The target was a response regulator transcription factor from a Chthoniobacterales bacterium, and the sequence used may represent just one of its domains.

Target sequence: MRVLIADDERAFATTFADLLRSCGHEVVDVVFSGLDAIRSYHRHRPDVVLMDFNMARLNGLTACRNILSSDPAGRIIFLTGVSNAADLDPLLSGAIASLRKPIKVQELEDVLRNLQGGPAAPAQADGK

The site took in helical residues (Arg65, Leu68 to Ser70, Pro90 to Ser93, Asn114 and Leu115), strand residues (Arg75, Ala95 and Ile96) and loop residues (Pro72 to Gly74, and Gly94). The binder was a 118-residue nanobody.

Starting nanobody: QVQLQESGGGLVQPGGSLRLSCAASGSISSITRMGWYRQVPGKERELVATIFSDGITGFADSARGRFTISRGNAKNTVYLQMNNLKPEDTAVYYCWSMRYPYIGQDTWGQGTQVTVSS

In silico complex, binder last:
């Protein structure tokens, strides 16, 4: 998959990008702010954005809403710390999933595997 | 577990208007996006419009400025208002929903035909 990573923890973001590349994904960009996430999304049109929820300056929720307003097919997964999960309402954010840090490789691969299909039409059926 | 029921399709002249409705039932509390796709025979389904559970809307370029999407007061019904219809809008329109967390399962309605012809 073509992946955009947005996380203001630079060392984590770089290491996480290397992990994803070792799993066979293409990391199209690594950015360190919500504003740069929006810009990079528009430029690269990734299959998925892995976005830290608690970024400084422009937080992940605001970036997510901006991206989805311009591209309603956008797929965003939040990366959450040990901070209060009540600050994240997944039904209000429009995100498709969240992962709690520290990120477990198996959990990451399971979520990404679910994304490899786009919205699928029902199979053509003869009769009912 | 979610069921979607569309209505409002039909035949209309170019420049005319139609309003499509979609009623969701079943396990609707986890729905994060609802919207409309359309399909011309022999082509892939394409997104037309989406409304998120927080009320944010988005449109494909072909629909922007001519179509609006809204949610009914009960929040289980979604409307697509289509204005200034053109022959190229002729398609089967499918109501669609996505839940959180996404596990690769979308829900589709049966489709409603919209035909724009002089």
């Amino acid at each position: 998959m073509r992946v955009l990573i947005a996380d203001d923890e630079r060392a984590f973001a770089t290491t996480f990008a290397d992990l994803l590349r070792s799993c066979g994904h293409e990391v199209v960009d690594v950015v360190f702010s919500g504003l740069d996430a929006i810009r990079s999304y528009h430029r690269h049109r990734p299959d998925v954005v892995l976005m830290d929820f608690n970024m400084a300056r422009l937080n992940g929720l605001t970036a997510c809403r901006n991206i989805l307003s311009s591209d309603p097919a956008g797929r965003i997964i939040f990366l959450t710390g040990v901070s209060n999960a009540a600050d994240l309402d997944p039904l209000l954010s429009g995100a498709i999933a969240s992962l709690r840090k520290p990120i477990k490789v198996q959990e990451l691969e399971d979520v990404l595997r679910n994304l490899q299909g786009g919205p699928a039409a029902p199979a053509q059926a003869d009769g009912k | 577990q979610v069921q979607l029921q569309e209505s409002g399709g039909g035949l209309v002249q170019p420049g005319g208007s139609l309003r499509l409705s979609c009623a969701a039932s079943g396990s609707i509390s986890s729905i994060t996006r609802m919207g409309w796709y359309r399909q011309v025979p022999g082509k892939e389904r394409e997104l037309v419009a989406t409304i998120f559970s927080d009320g944010i809307t988005g449109f494909a370029d072909s629909a922007r400025g001519r179509f609006t999407i809204s949610r009914g007061n009960a929040k289980n019904t979604v409307y697509l208002q289509m204005n200034n219809l053109k022959p190229e809008d002729t398609a089967v329109y499918y109501c669609w929903s996505m839940r959180y967390p996404y596990i690769g399962q979308d829900t589709w309605g049966q489709g409603t035909q919209v035909t724009v012809s002089s």

All structures and binding effects described here were computed, and none was measured. Residues are numbered sequentially along each chain, not by an antibody scheme. In each trial, a script mutated the template, meaning the best nanobody up to that point.

## Trial 1: position 102

Tyr102Ile was predicted to weaken binding greatly. In CDR3, Tyr102 had lain against the target's Ile96 and Leu115 and made a backbone-to-backbone hydrogen bond with Ile96. The variant could not be placed reliably. Isoleucine can make the same backbone bond, so the likelier problem was that its shorter, branched side chain could not replace the ring.

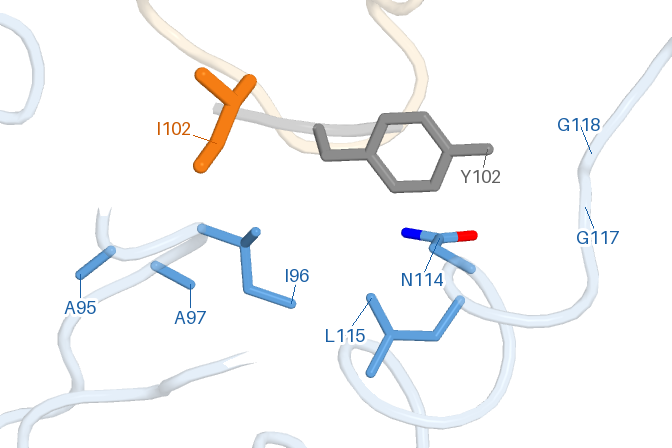
Tyr102Ile near target Ile96 and Leu115, with the old side chain gray, the new one orange and target residues blue. Dashes in these pictures mark polar contacts in a single prediction; the text goes by what most predictions agree on, which may be fewer bonds.

## Trial 2: positions 30, 52, 59 and 106

With Ser30Met + Phe52Leu + Phe59Ser + Asp106His, the modelled interface deteriorated. Phe52 in CDR2 had covered the target's Leu68, Pro72 and Gly94, and Asp106 in CDR3 had rested on its Pro119. Ser30 and Phe59 had only grazed the target. No dependable binding arrangement emerged. Losing the ring at 52 may have mattered, but no mutation was isolated.

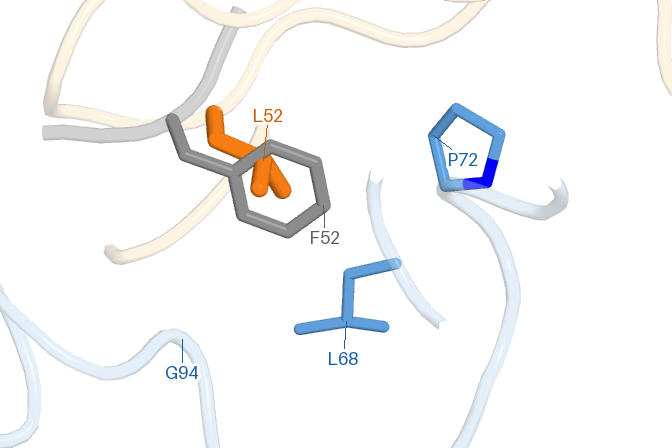
Phe52Leu beside target Leu68, Pro72 and Gly94.

## Trial 3: positions 52, 56, 57 and 106

Phe52Asn + Ile56Thr + Thr57His + Asp106Leu weakened predicted binding sharply. Ile56 had leaned on target Arg65, while Thr57 had no lasting contact, and the variant's position was uncertain. A small polar asparagine seemed a poor substitute for a ring over leucine and proline, although the other mutations could have contributed.

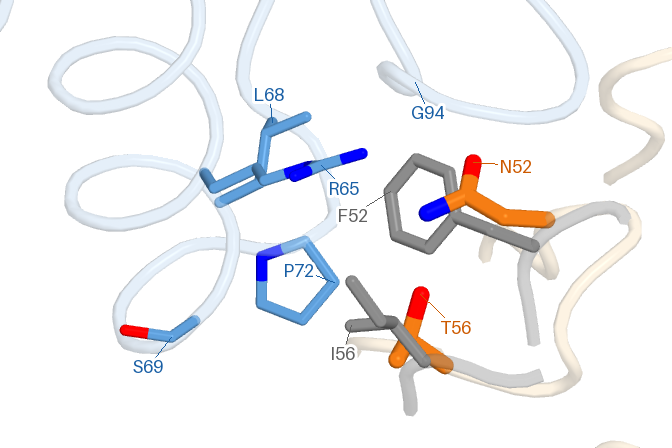
Phe52Asn + Ile56Thr near target Arg65, Leu68, Pro72 and Gly94.

## Trial 4: position 100

Tyr100Leu caused a large deterioration of the modelled interface. Tyr100 in CDR3 had contacted the target's Pro90, Ala95, Ile96 and Ala97 and hydrogen-bonded to its Ser98. With leucine, the model found no convincing fit. Leucine lacks both the flat ring and the hydroxyl, which suggested that hydrophobicity alone was insufficient here.

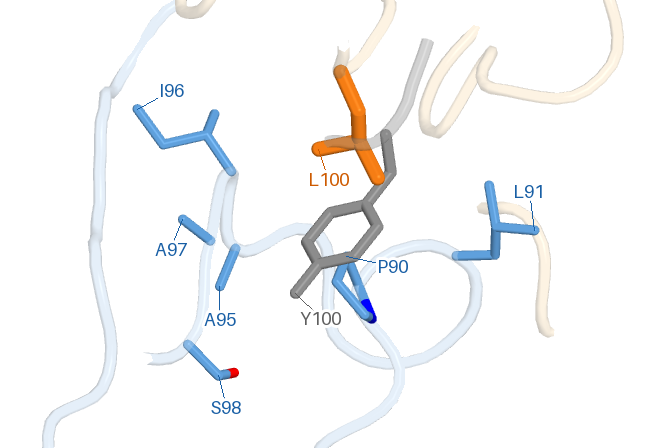
Tyr100Leu among target Pro90, Ala95, Ile96, Ala97 and Ser98.

## Trial 5: positions 52, 103 and 105

For Phe52Trp + Ile103Arg + Gln105Ile, predicted binding was much weaker. The first mutation enlarged the ring over target Leu68, Pro72 and Gly94. In CDR3, Ile103 had only brushed target Asn114, and Gln105 had no regular partner. The variant had no trustworthy placement, and the old contacts did not reveal why.

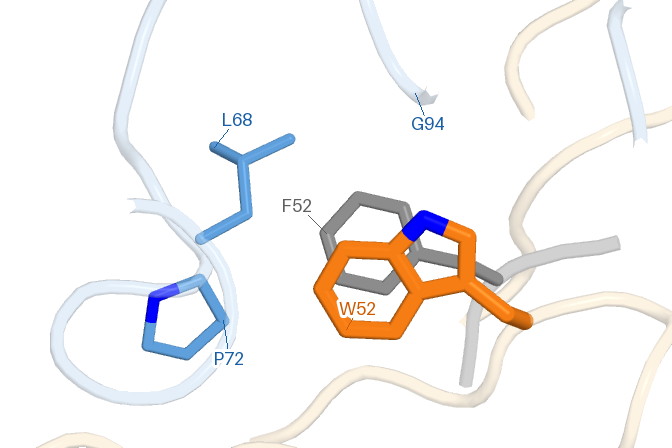
Phe52Trp beside target Leu68, Pro72 and Gly94.

## Trial 6: positions 33, 58 and 106

Arg33Leu + Gly58Asn + Asp106Ile made the modelled interface far poorer. Arg33 in CDR1 had hydrogen-bonded to the target backbone at Pro72, Gly74 and Gly94. Gly58 had just reached target Pro72, and Asp106 had lain on target Pro119. The variant did not settle into a clear position. A leucine side chain cannot donate hydrogen bonds, so those backbone groups may have been left without a partner.

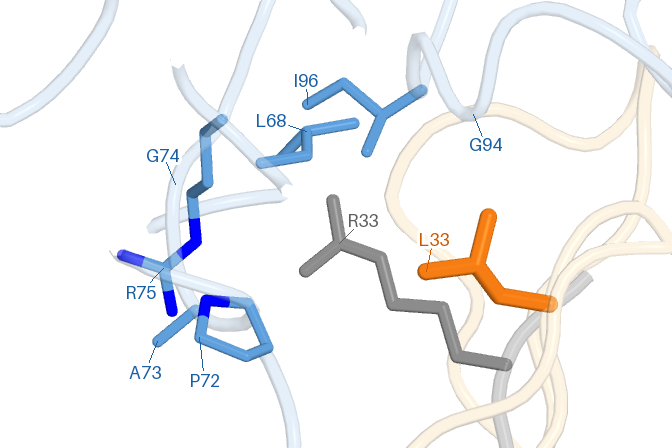
Arg33Leu near target Pro72, Gly74 and Gly94.

## Trial 7: positions 52, 56, 98 and 103

Phe52Trp + Ile56Thr + Met98Arg + Ile103Arg was predicted to strengthen binding and became the template. The nanobody shifted, with Trp52 lying against target Arg65, Leu68 and Gly94, and Thr56 only skimming Arg65. In CDR3, Met98 had hardly reached target Ile96, whereas Arg98 hydrogen-bonded to the backbone of target Ala73 and Gly74. Arg103 stayed peripheral.

Nanobody Thr32 and Trp96 gained contacts, while Arg33 and Ser53 lost their bonds to target Gly74 and Leu91, respectively. Trp52 and Arg103 had also been present in trial 5, so the difference lay in adding Arg98 and Thr56 or in keeping Gln105. Arginine's ability to reach backbone carbonyls made Arg98 a plausible, unproven contributor.

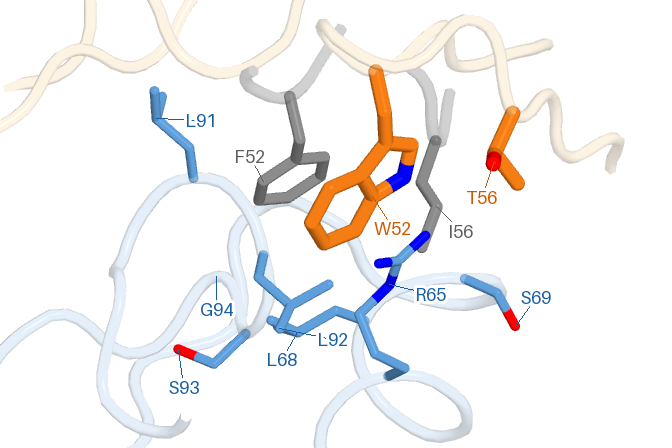
Phe52Trp + Ile56Thr near target Arg65, Leu68 and Gly94.

## Trial 8: positions 52, 100, 102 and 106

After Trp52Asp + Tyr100Phe + Tyr102Leu + Asp106Phe, the modelled interface deteriorated severely. In the template, Trp52 covered target Leu68, Tyr100 met target Pro90, and Tyr102 spanned target Arg75, Ile96 and Leu115. Asp106 lightly touched target Ala73. No reliable complex was predicted. Removing the rings at 52 and 102 probably cost packing, and the milder Tyr100Phe could not be judged separately.

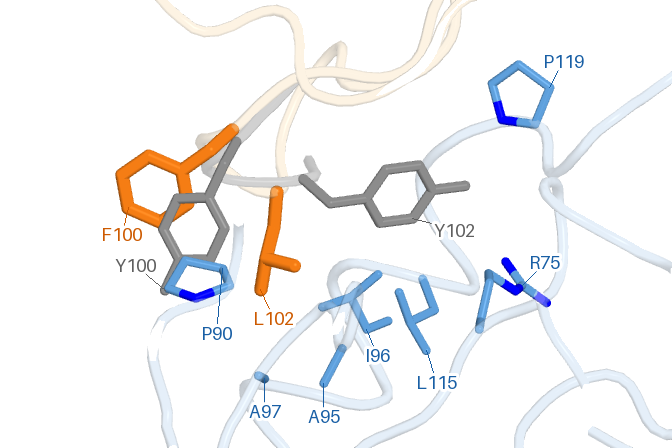
Tyr102Leu + Tyr100Phe, overlaid on the template's pose, near target Arg75, Pro90, Ile96 and Leu115.

## Trial 9: position 106

Asp106Ile alone was predicted to weaken binding substantially. The aspartate had made only marginal contact with target Ala73, yet its replacement left the nanobody without a well-defined position. The contacts did not explain so large an effect.

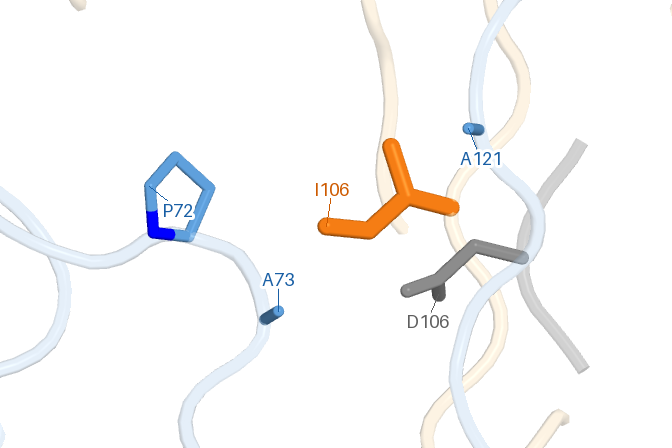
Asp106Ile near target Pro72, Ala73 and Ala121.

## Trial 10: positions 33, 102, 104 and 106

Predicted binding fell steeply with Arg33Ser + Tyr102Leu + Gly104Leu + Asp106Asn. Arg33 had bonded to the backbone of target Pro72, and Tyr102 had covered target Arg75, Ile96 and Leu115. Gly104 and Asp106 had been at the fringe. The variant's placement was unresolved. Losing Tyr102 again was one possible cause, and bulk in place of a flexible CDR3 glycine was another.

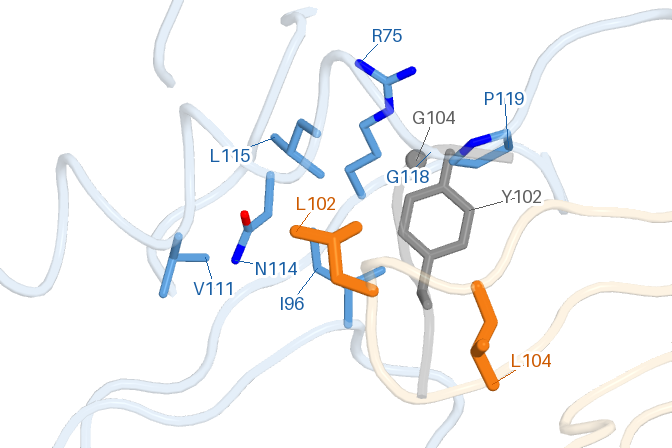
Tyr102Leu + Gly104Leu near target Arg75, Ile96, Asn114 and Leu115.

## Trial 11: positions 33, 98, 100 and 106

Arg33Ala + Arg98Leu + Tyr100Asp + Asp106Trp left the modelled interface much worse. It removed both arginines that had bonded to the target's Pro72 to Gly74 loop and the ring on its Pro90, while adding bulk near its Ala73. No credible arrangement was found. The loss of hydrogen-bond donors was a reasonable suspect, though not tested alone.

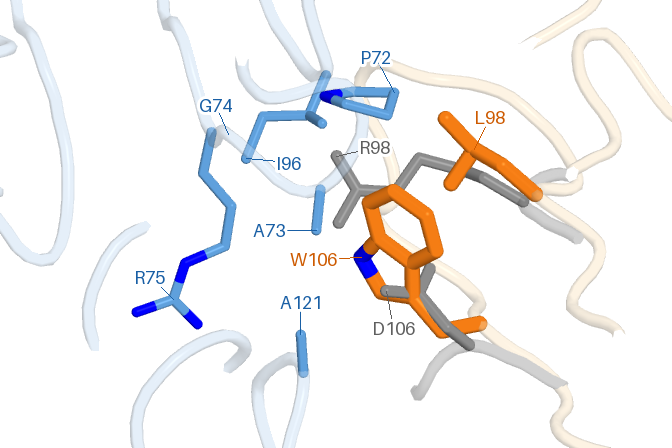
Asp106Trp + Arg98Leu, overlaid on the template's pose, near target Pro72, Ala73 and Gly74.

## Trial 12: position 58

Gly58Asn improved the modelled interface and was carried forward. Gly58 in CDR2 had made no consistent contact, whereas asparagine rested against target Ser69. Nanobody Ser53 also regained its bond to the backbone of target Leu91. A modest polar side chain apparently suited the serine, a benefit not evident in the combination and template of trial 6.

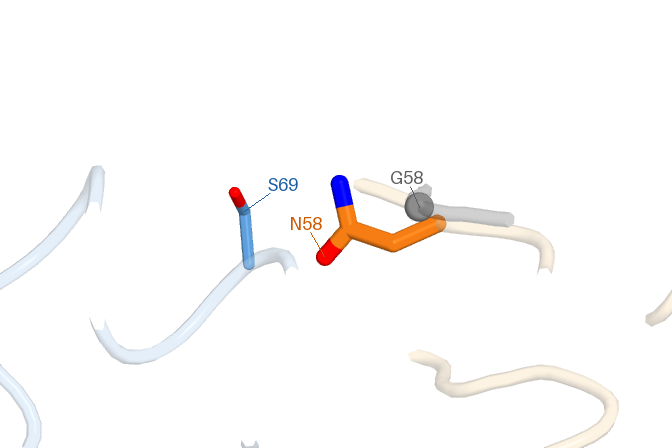
Gly58Asn beside target Ser69.

## Trial 13: positions 33, 53 and 106

Arg33Leu + Ser53Arg + Asp106Ile strengthened predicted binding, giving a new template. The nanobody shifted again. Position 33 traded backbone bonds to target Pro72 and Gly94 for hydrophobic contact with target Leu68. Arg53 lay against target Leu91 in place of the serine's hydrogen bond, and Ile106 fitted against target Pro72 and Ala73. Nanobody Thr50 and Trp52 gained hydrogen bonds to target Ser69, and Thr56 gained one to target Arg65, though some packing was lost.

Arg98 now bonded to the backbone of target Pro72, Gly74 and Gly94, the role originally held by Arg33. That may explain why Leu33 was accepted here but not in trial 6, which lacked Arg98. Ile106, unfavorable alone in trial 9, evidently depended on the surrounding mutations.

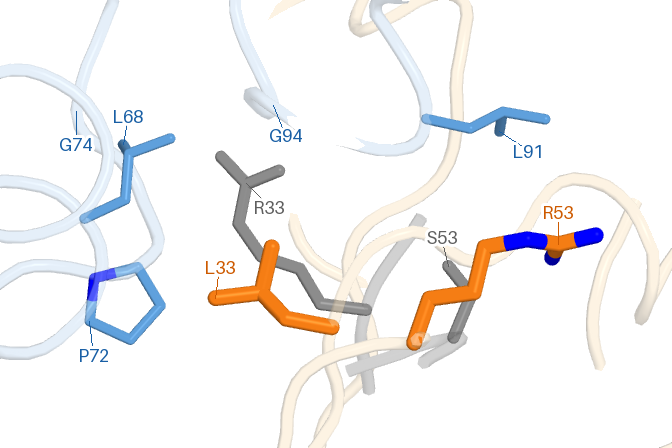
Arg33Leu + Ser53Arg near target Leu68, Pro72, Leu91 and Gly94.

## Trial 14: position 29

Ser29Arg left predicted binding essentially unchanged and was not kept. Ser29 in CDR1 had only grazed target Leu91, and arginine found no stable partner, consistent with a position outside the main interface.

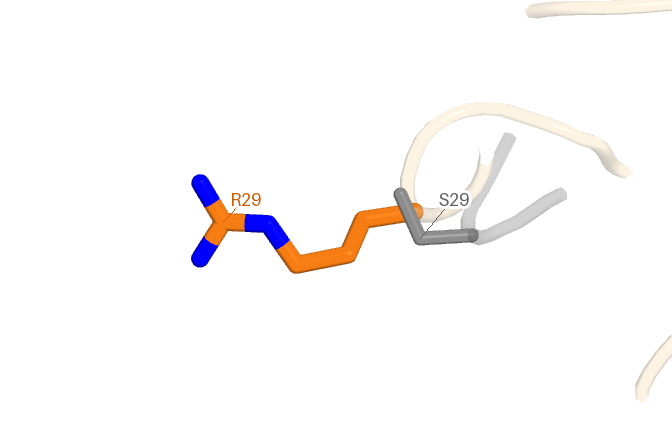
Ser29Arg, with no target residue close enough to be drawn.

## Trial 15: positions 52, 98 and 103

Trp52Phe + Arg98Lys + Arg103Gly was predicted to weaken binding greatly, so the template stood. Phe52 retained contact with target Arg65 and Leu68 but lost target Ser93 and the hydrogen bond to Ser69. Lys98 still bonded to target Pro72 and Gly74, but no longer reached Gly94 or Leu68. Position 103 remained marginal. Nanobody Thr50 and Tyr102 also lost contacts, while Leu33 gained one. The indole and guanidinium groups probably offered what their smaller replacements could not, though the effects were not separated.

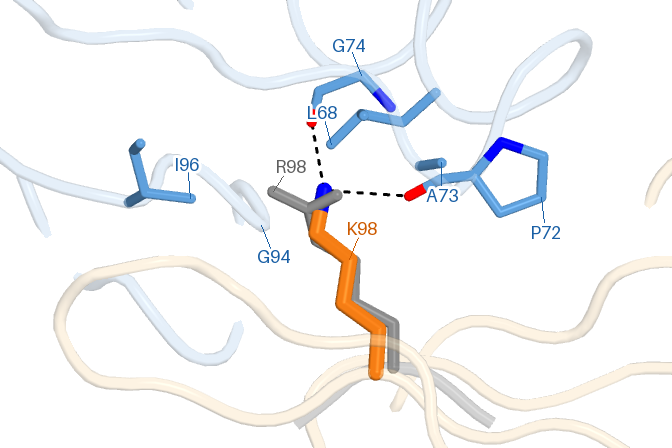
Arg98Lys near target Leu68, Pro72, Gly74 and Gly94.

## The resulting design

The best design came from trial 13 and carried Arg33Leu + Phe52Trp + Ser53Arg + Ile56Thr + Gly58Asn + Met98Arg + Ile103Arg + Asp106Ile. Its predicted binding was far stronger than that of the starting nanobody, with moderate confidence in the modelled interface.

Final nanobody: QVQLQESGGGLVQPGGSLRLSCAASGSISSITLMGWYRQVPGKERELVATIWRDGTTNFADSARGRFTISRGNAKNTVYLQMNNLKPEDTAVYYCWSRRYPYRGQITWGQGTQVTVSS

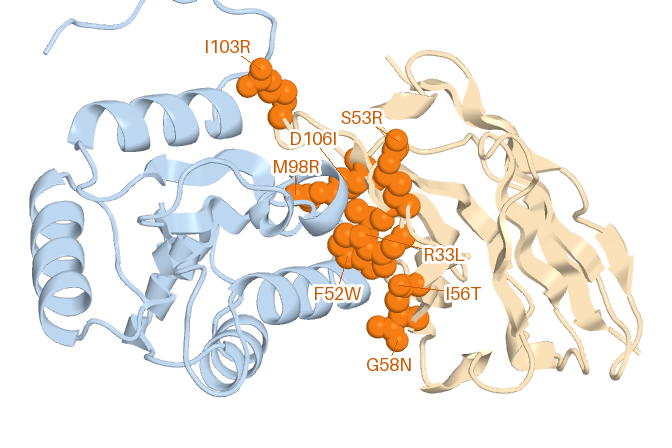
The final complex, with the target pale blue, the nanobody pale orange and side chains that differ from the start as orange spheres.

## What the predictions favored

The predictions favored an arginine donating hydrogen bonds to the target backbone at Pro72, Gly74 and Gly94, finally supplied from nanobody position 98. Around it, they favored aromatic and hydrophobic side chains: Trp52 and Leu33 on target Leu68, Trp96 and Ile106 on target Pro72, Tyr100 on target Pro90, and Tyr102 on target Ile96. Polar CDR2 residues suited the neighboring helix, with Thr50 and Asn58 at target Ser69, and Thr56 and a salt-bridging Asp54 at target Arg65. Of the retained mutations, only Gly58Asn showed a predicted benefit on its own.

The predictions argued against aliphatic replacements for Tyr100 or Tyr102. Less directly, they disfavored non-aromatic residues at 52 and designs with no arginine facing the target's loop. Leu33 and Ile106 were favored only together, alongside Arg53 and the earlier retained mutations, so neither could be assumed to help in another setting.